Researcher: The starting design is an antibody Fv against CutA, a divalent cation tolerance protein from Euryarchaeota.

Target: MESDEHNQVVVVFCTVPSGSAHTIAGELLDKHLAACVNIFPVRSMYRWEGSLCDDSEDLLIIKTCAGKSSLLTEVLVSIHPYAVPEVLCLPVQGGFSGYLSWVVGEVYPAHSNS

Starting design: VH: EVQLVQSGAEVKKPGASVKVSCKASGYTFLHYEIYWVRQAPGQGLEWIGEIIPINGVTNFNEKFKSRATLTVDTSTSTAYLELSSLRSEDTAVYYCARMLVDSYWGQGTLVTVSS VL: DIQMTQSPSSLSASVGDRVTITCKASQNKRFAVAWFQQKPGKAPKGLIRSTSTLESGVPSRFSGSGSGTDFTLTISSLQPEDFATYYCQQRASVPTTFGQGTKVEIK

This is the structural model for those sequences.
């Protein structure tokens, strides 16, 4: 089936400032760009323009399909409060089939019923 | 369409409290933070705080943290700002807003604090 | 706290002019800015998010740019309806902060 690659579940990591996570997650869910978004508090250390930074942020762990990952990235960048946001797409090697099917159904609703 | 409709103007004496409502419609209320911003006459915009409707978590401008309370009623899709111990410098138009994606603002609520 | 400082505080321009408003952050953080328009007696209206992304329905004569500490709102050809006060905002650092505003008056 041609859509196997598009229906492949992927995980996208995206860090956001504290206080923005729920709105960003909500937008992704409302647009069917994600089935589920885990929101996990993190401490981030990195260098930015020569300075060591240490921030409290939220990590979004976004479950979606490969066919949506480009649009998801465009949407995330277009609403993100950071100039250079972290958006990393990771393939899913496998998982519980019931969950994987549920993700596909949430990301591609209704079109299969018409 | 997304709408944020605020309660009407209020006149208060110093030391009183005020509670401003903001009823949301046209979108999934639980999914988007509500910001509160005020504007004193002839002045710029000043952020008061924000609330996440699904869990009630708030962030505040330190200036208001001791006097401001943000709440939501998810059954009516309504956010509330309560500001206590009012002073004359609290006279302002108070706005609720949804931001980050396309932004939407309430019409504003004038709160006048005078003796 | 991140302070956002706009320049100029006010300006006058003619219809058709190119108008440039700047917004400078007090610290170099990795944030983007939003821009808002406010007409007298009205609530603010969003123009731009994430430094350069136009909100829905905003005319293409509005544009945003910048990075680091320096951000710019440009109106390429000023129209009579563009008389307003413009505010920048950062939302990446708590407290979220607005610039003090730039009033654009049309001659």
């Amino acid at each position: 089936m041609e859509s196997d690659e598009h229906n492949q579940v992927v995980v996208v990591f995206c860090t956001v400032p504290s206080g923005s996570a729920h709105t960003i997650a909500g937008e992704l869910l409302d647009k069917h760009l994600a089935a589920c978004v885990n929101i996990f508090p993190v401490r981030s250390m990195y260098r930015w323009e020569g300075s060591l930074c240490d921030d409290s942020e939220d990590l979004l762990i976004i479950k979606t399909c490969a066919g949506k990952s480009s649009l998801l990235t465009e949407v995330l960048v277009s609403i993100h409060p950071y100039a250079v946001p972290e958006v990393l797409c990771l393939p899913v090697q496998g998982g519980f089939s019931g969950y994987l099917s549920w993700v596909v159904g949430e990301v591609y609703p209704a079109h299969s019923n018409s | 369409e997304v709408q944020l409709v605020q309660s009407g103007a209020e006149v208060k004496k110093p030391g009183a409290s005020v509670k401003v409502s903001c009823k949301a419609s046209g979108y999934t209320f639980l999914h988007y933070e509500i910001y509160w911003v005020r504007q004193a006459p002839g002045q710029g915009l000043e952020w008061i705080g924000e609330i996440i409707p699904i869990n009630g978590v708030t962030n505040f401008n330190e200036k208001f943290k001791s006097r401001a309370t943000l709440t939501v009623d998810t059954s009516t899709s309504t956010a509330y700002l309560e500001l206590s111990s009012l002073r004359s410098e609290d006279t302002a138009v108070y706005y609720c807003a949804r931001m980050l994606v396309d932004s939407y603002w309430g019409q504003g609520t004038l709160v006048t604090v005078s003796s | 706290d991140i302070q956002m400082t706009q320049s100029p505080s006010s300006l006058s321009a003619s219809v058709g002019d190119r108008v440039t408003i700047t917004c400078k952050a007090s610290q170099n953080k990795r944030f983007a800015v939003a821009w808002f328009q406010q007409k007298p007696g009205k609530a603010p209206k969003g123009l731009i998010r994430s430094t350069s992304t136009l909100e829905s329905g905003v005319p293409s004569r509005f544009s945003g740019s910048g990075s680091g500490t320096d951000f710019t709102l440009t109106i390429s050809s000023l129209q009579p309806e563009d008389f307003a006060t413009y505010y920048c905002q950062q939302r990446a650092s708590v407290p979220t902060t607005f610039g003090q505003g730039t009033k654009v008056e049309i001659k």

How does it sit?

Modeller: Every structure and outcome here is an in silico prediction, not a measurement. Numbering runs sequentially along each chain; binder residues are marked heavy or light, and unmarked ones are the target's. The heavy chain lies along the helix from Ser20 to Asp30. The light chain covers Ser78 through Ala83 and reaches the strands bearing Tyr46, Trp48, Asp55 and Glu57.

Researcher: The first round is heavy Tyr32Phe + Glu33Ser. In CDR-H1, heavy Tyr32 rests on Thr23 and hydrogen-bonds to Glu27 and Asp30, while heavy Glu33 bonds to Thr23. Gain, loss or no change?

Modeller: A large predicted loss, with no reliable docking. Removing the tyrosine hydroxyl and shortening its neighbour probably weakens the polar grip on the helix, though either swap could be responsible.

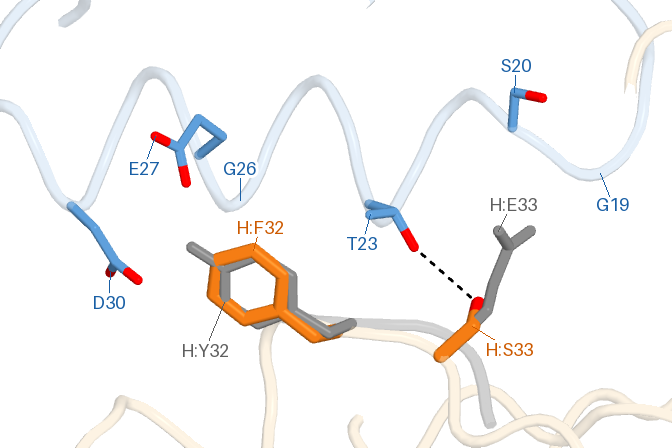
Heavy Tyr32Phe + Glu33Ser near Thr23, Glu27 and Asp30, with old side chains gray, new ones orange and target residues blue. Dashes in these pictures mark polar contacts in a single prediction; the text goes by what most predictions agree on, which may be fewer bonds.

Researcher: Heavy Glu33Asn + light Ala32Tyr changes that Thr23 contact and a CDR-L1 alanine bonded backbone to backbone with Pro81. A weaker or stronger partner?

Modeller: Neither, by prediction, so the template stays. Heavy Asn33 keeps the Thr23 bonds and adds Gly19's backbone. Light Tyr32 lies against Pro81 and Tyr82 but loses the backbone bond. With other contacts shifting too, gains and losses may cancel.

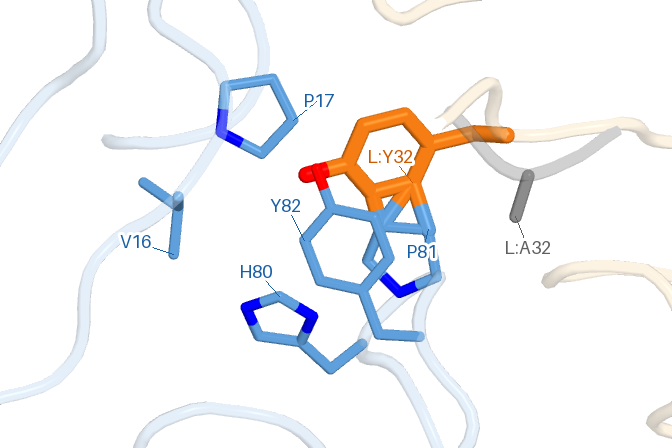
Light Ala32Tyr near Pro81 and Tyr82, with the old binder laid onto the new pose.

Researcher: Heavy Val101, in CDR-H3, sits against Glu27 and Ile79. What's the verdict on heavy Val101Leu?

Modeller: Very unfavorable: predicted binding is much weaker, with no convincing pose. The space between those two helices may be too tight for leucine.

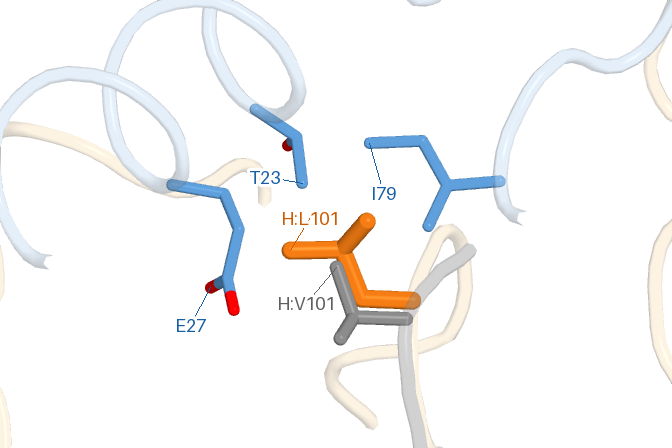
Heavy Val101Leu near Thr23, Glu27 and Ile79.

Researcher: Heavy Ile52 leans on His22, and light Thr53 grazes Ser78. Does heavy Ile52Thr + light Thr53Val make the binder stickier?

Modeller: Yes, stickier in the model, and this becomes the template. Heavy Thr52 keeps the His22 contact, light Val53 settles against Ser78, and heavy Glu33 adds a bond to Thr23's backbone. A smaller, polar neighbour may suit the histidine, but the swaps' contributions can't be separated.

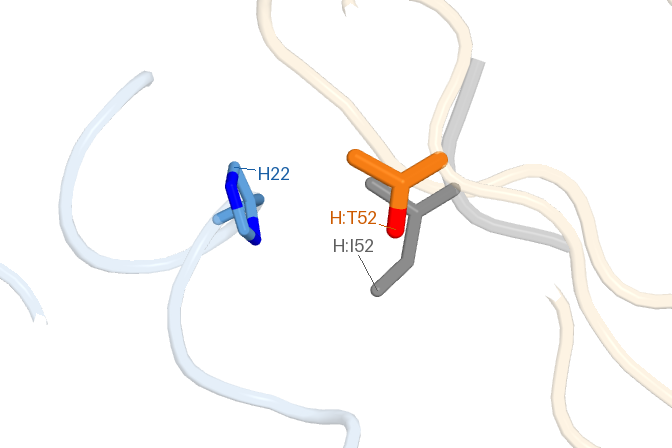
Heavy Ile52Thr beside His22.

Researcher: In CDR-L1, light Asn28 hydrogen-bonds to Trp48 and Glu49. Light Arg30 lies against Tyr46, Trp48 and Tyr82, bonds to Tyr46 and Ala83, and forms salt bridges with Asp55 and Glu57. Is light Asn28Arg + Arg30Gln tighter or looser?

Modeller: Looser, as predicted, so it is dropped. Light Arg28 pairs with Glu49, while light Gln30 touches Trp48, Tyr82 and Val84 but loses Tyr46 and the acids. The new salt bridge apparently cannot repay those losses.

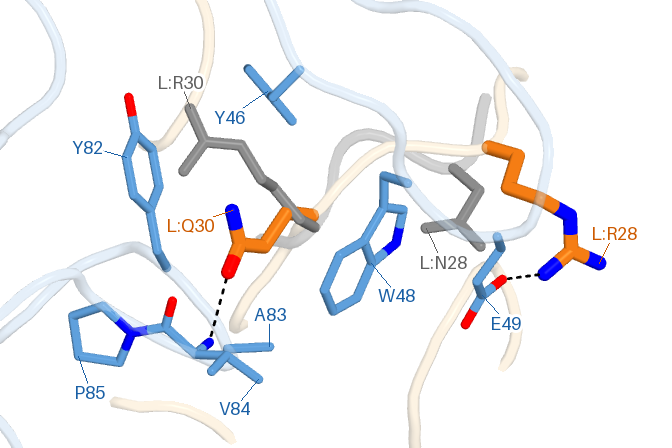
Light Asn28Arg + Arg30Gln near Trp48, Glu49, Tyr82 and Val84.

Researcher: Heavy Ile54 only brushes His22, and heavy Leu100 rests on Ser20 and Thr23. Gain or loss from heavy Ile54Ala + Leu100Ile?

Modeller: A predicted gain, and both enter the template. Heavy Ala54 stays peripheral, heavy Ile100 additionally reaches Ile24, and heavy Glu33 now meets Ser20. Isoleucine's branching may fit the helix better, though the alanine could also contribute.

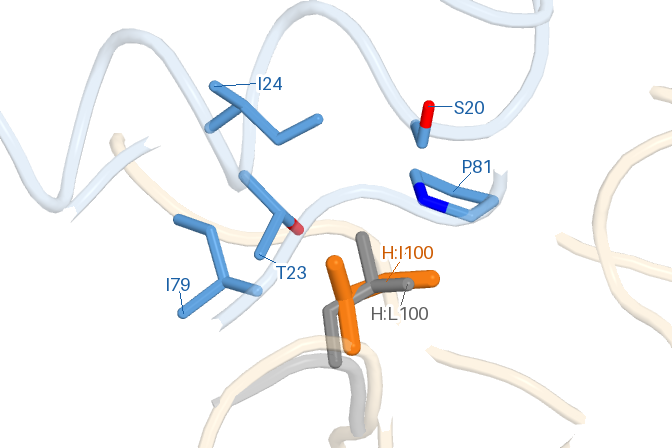
Heavy Leu100Ile near Ser20, Thr23 and Ile24.

Researcher: Light Arg30Tyr replaces the arginine lying among the aromatics and paired with Asp55 and Glu57. A weaker or stronger partner?

Modeller: Far weaker, the prediction says, and no dependable pose emerges. This lone swap suggests that a ring cannot replace arginine's flexible reach and positive charge, even among aromatic neighbours.

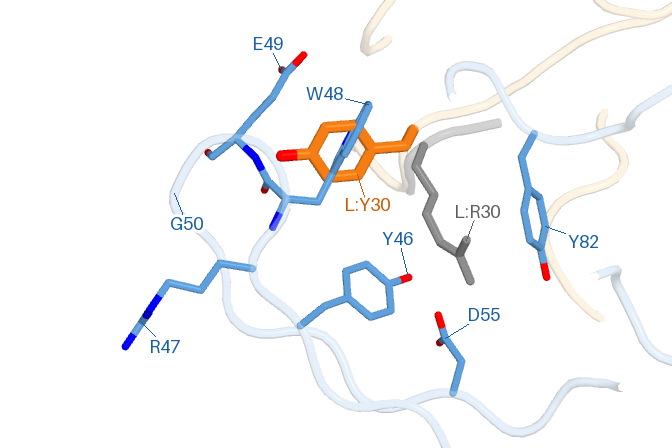
Light Arg30Tyr near Tyr46, Trp48, Asp55 and Tyr82, with the variant laid onto the earlier design's pose.

Researcher: Light Arg30Lys + Ser50Arg alters the same arginine and a CDR-L2 serine bonded to the backbones of Ser78 and His80. What's the verdict?

Modeller: Unfavorable: weaker predicted binding, so neither is kept. Light Lys30 preserves most contacts but loses Asp55, perhaps because its amine spans less than a guanidinium group. Light Arg50 bonds instead to the backbones of Val77, Tyr82 and Ala83, and light Val53 comes off Ser78. Either change could be costly.

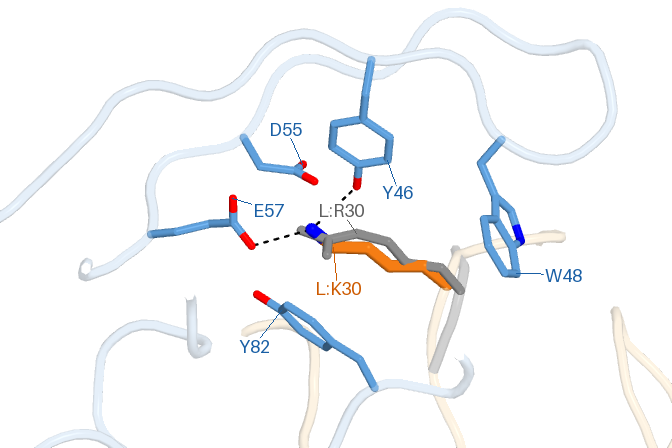
Light Arg30Lys near Tyr46, Trp48, Asp55 and Glu57.

Researcher: Heavy Asn59 skims Gly19, and light Ala92, in CDR-L3, nestles against Pro81 and Tyr82. Does heavy Asn59Thr + light Ala92Phe make it stickier?

Modeller: No, less sticky in the model, and the template holds. Heavy Thr59 makes no lasting contact, and light Phe92 keeps Tyr82 but loses Pro81. The ring may be too bulky to sit close to that loop.

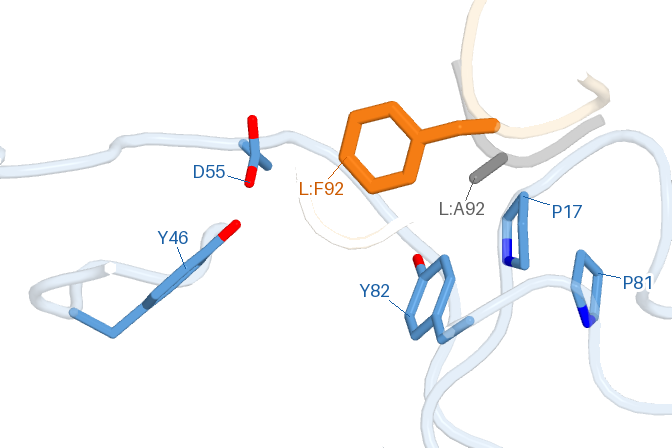
Light Ala92Phe near Pro81 and Tyr82.

Researcher: Light Arg30Phe + Arg49Tyr replaces the acid-paired arginine and a framework one that bonds to Ser78's backbone and lies on Ile79. Tighter or looser?

Modeller: Predicted to be much looser, without a credible pose. Phenylalanine cannot form salt bridges either, which could explain the result and leaves light Tyr49's effect unknown.

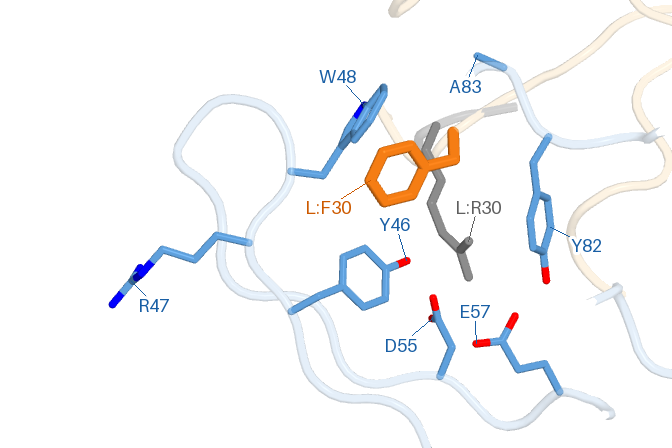
Light Arg30Phe near Trp48, Asp55 and Glu57, with the variant laid onto the earlier design's pose.

Researcher: Light Ala32 has its backbone bond to Pro81, and light Val53 rests on Ser78. Gain, loss or no change from light Ala32Phe + Val53Glu?

Modeller: A large computed loss, and the docking becomes uncertain. Tyrosine was tolerated at light 32 in another pairing, so bulk alone is a poor explanation. A new negative charge beside Ser78 is a plausible but unproven culprit.

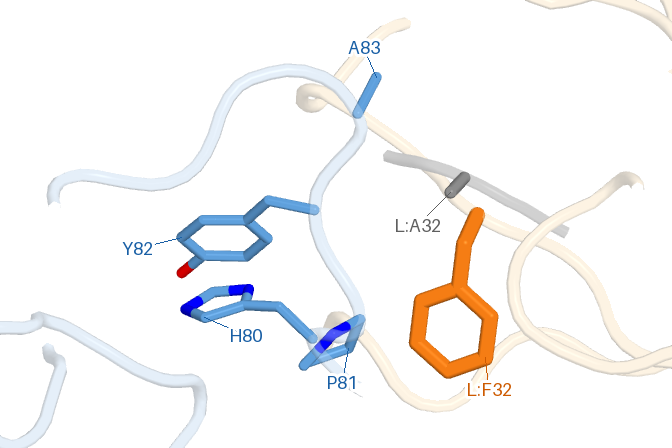
Light Ala32Phe near His80, Pro81 and Tyr82.

Researcher: Heavy Thr28 is marginally in touch with Asp30, and light Val53 still sits on Ser78. Is heavy Thr28Val + light Val53Ile a weaker or stronger partner?

Modeller: Weaker, going by the prediction, so both are dropped. Each new residue touches what its predecessor did, and the contacts don't explain the decline.

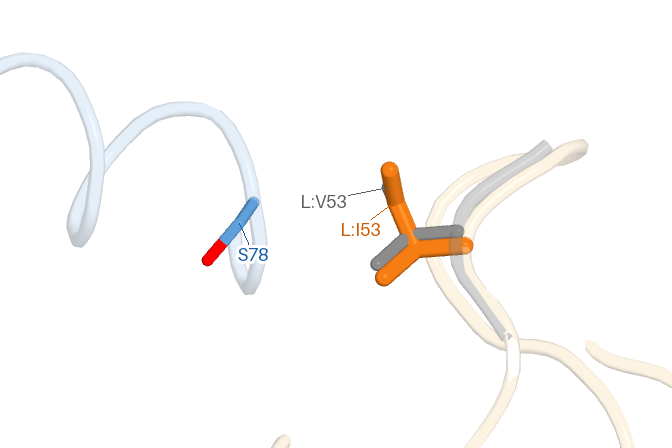
Light Val53Ile beside Ser78.

Researcher: Light Phe31, in CDR-L1, lightly brushes Pro81, Tyr82 and Ala83. What's the verdict on light Phe31Leu?

Modeller: Favorable: stronger predicted binding, and it joins the template. Leucine only grazes Pro81 and Ala83, so no new contact accounts for it. A smaller side chain might help its neighbours, light Arg30 and Ala32, settle.

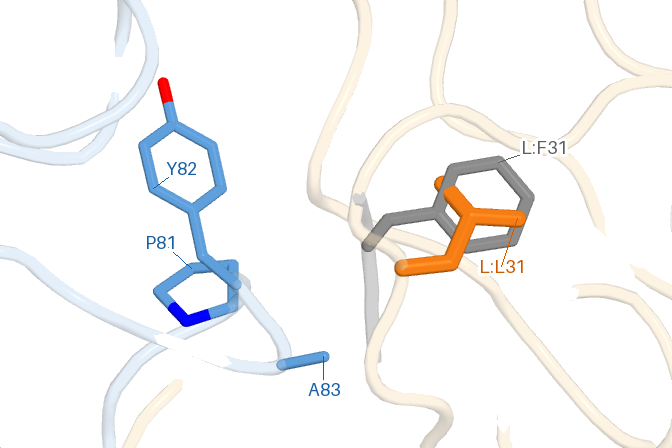
Light Phe31Leu near Pro81, Tyr82 and Ala83.

Researcher: Heavy Tyr32 bonds to Glu27 and Asp30, and light Arg30 to Asp55 and Glu57. Does heavy Tyr32Gln + light Arg30Tyr make it stickier?

Modeller: No, far less sticky as modelled, with no trustworthy placement. Light Arg30Tyr was this damaging alone, so we learn little about the glutamine.

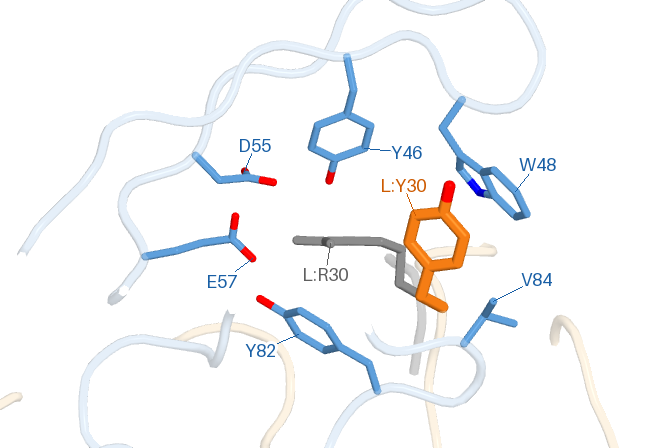
Light Arg30Tyr near Tyr46, Trp48, Asp55 and Glu57.

Researcher: Heavy Tyr32Ile + Val101Leu + light Ala92Val changes the contacts with Thr23, Glu27 and Asp30, with Glu27 and Ile79, and with Pro81 and Tyr82, respectively. Tighter or looser than the template?

Modeller: Much looser by prediction, again without a settled pose. Heavy Val101Leu had that effect by itself and may suffice here, so the other swaps can't be judged.

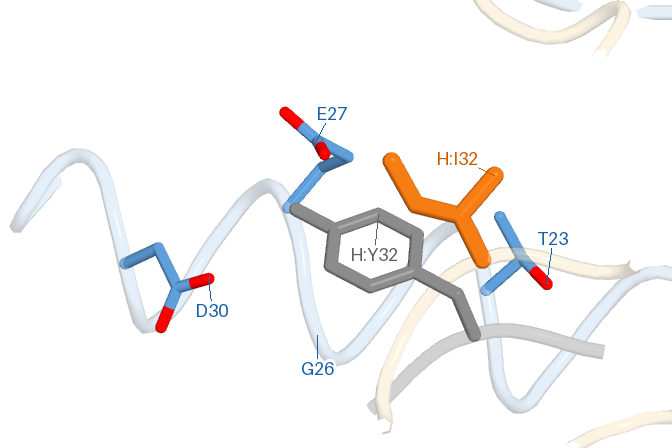
Heavy Tyr32Ile near Thr23, Glu27 and Asp30.

Researcher: Heavy Val101 sits against Glu27 and Ile79, light Arg91 grazes Pro17 and Pro81, and light Thr96 has no regular target contact. Gain or loss from heavy Val101Ser + light Arg91Ala + Thr96Ile?

Modeller: A predicted gain, giving a new template. Heavy Ser101 leaves Ile79 and hydrogen-bonds to Glu27, which also gains a salt bridge from heavy Arg98 while losing its bond to heavy Tyr32. That tyrosine now meets Gly26, and heavy Ile100 trades Thr23 for Pro81. Light Ala91 stays marginal, and light Ile96 makes no stable contact. A small polar residue plausibly suits Glu27, though the light-chain swaps may help indirectly.

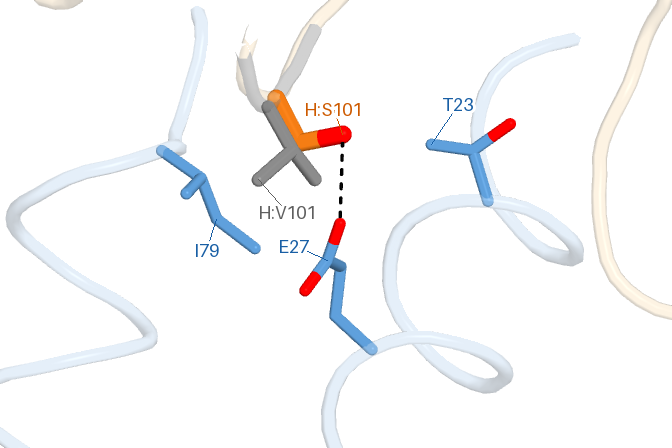
Heavy Val101Ser near Thr23, Glu27 and Ile79.

Researcher: Which design comes out best overall?

Modeller: That one, with a confidently modelled interface and far stronger predicted binding than the start. It carries heavy Ile52Thr + Ile54Ala + Leu100Ile + Val101Ser and light Phe31Leu + Thr53Val + Arg91Ala + Thr96Ile.

Final design: VH: EVQLVQSGAEVKKPGASVKVSCKASGYTFLHYEIYWVRQAPGQGLEWIGEITPANGVTNFNEKFKSRATLTVDTSTSTAYLELSSLRSEDTAVYYCARMISDSYWGQGTLVTVSS VL: DIQMTQSPSSLSASVGDRVTITCKASQNKRLAVAWFQQKPGKAPKGLIRSTSVLESGVPSRFSGSGSGTDFTLTISSLQPEDFATYYCQQAASVPITFGQGTKVEIK

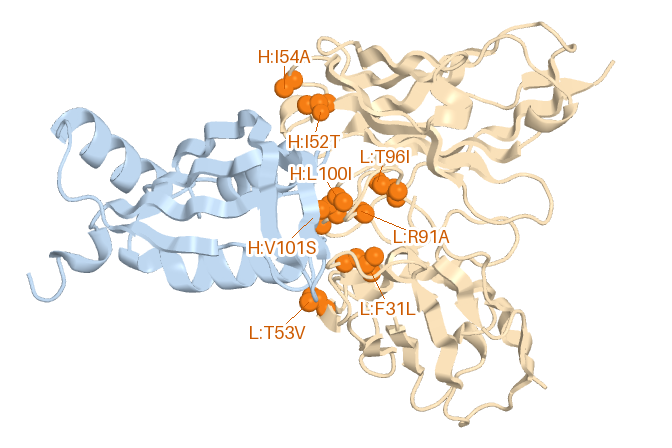
The whole final complex, target pale blue and binder pale orange, with side chains that differ from the start as orange spheres.

Researcher: So what does this target want from a binder?

Modeller: The predictions favor arginine at light 30, lying among Tyr46, Trp48 and Tyr82 while reaching Asp55 and Glu57. Along the helix, they favor hydrogen-bonding side chains at heavy 31 to 33, facing Asp30 and Thr23, with threonine at heavy 52 beside His22. Isoleucine at heavy 100 meets Ile24 and Pro81, while serine at heavy 101 and arginine at heavy 98 engage Glu27.

Around Ser78 through Ala83, the favored arrangement has light Arg49 and Ser50 bonding to target backbone, valine at light 53, alanine at light 92, and leucine rather than phenylalanine at light 31. Many of these preferences rest on combined swaps and remain tentative. The clearest things to avoid are an aromatic ring at light 30 and leucine's extra bulk at heavy 101.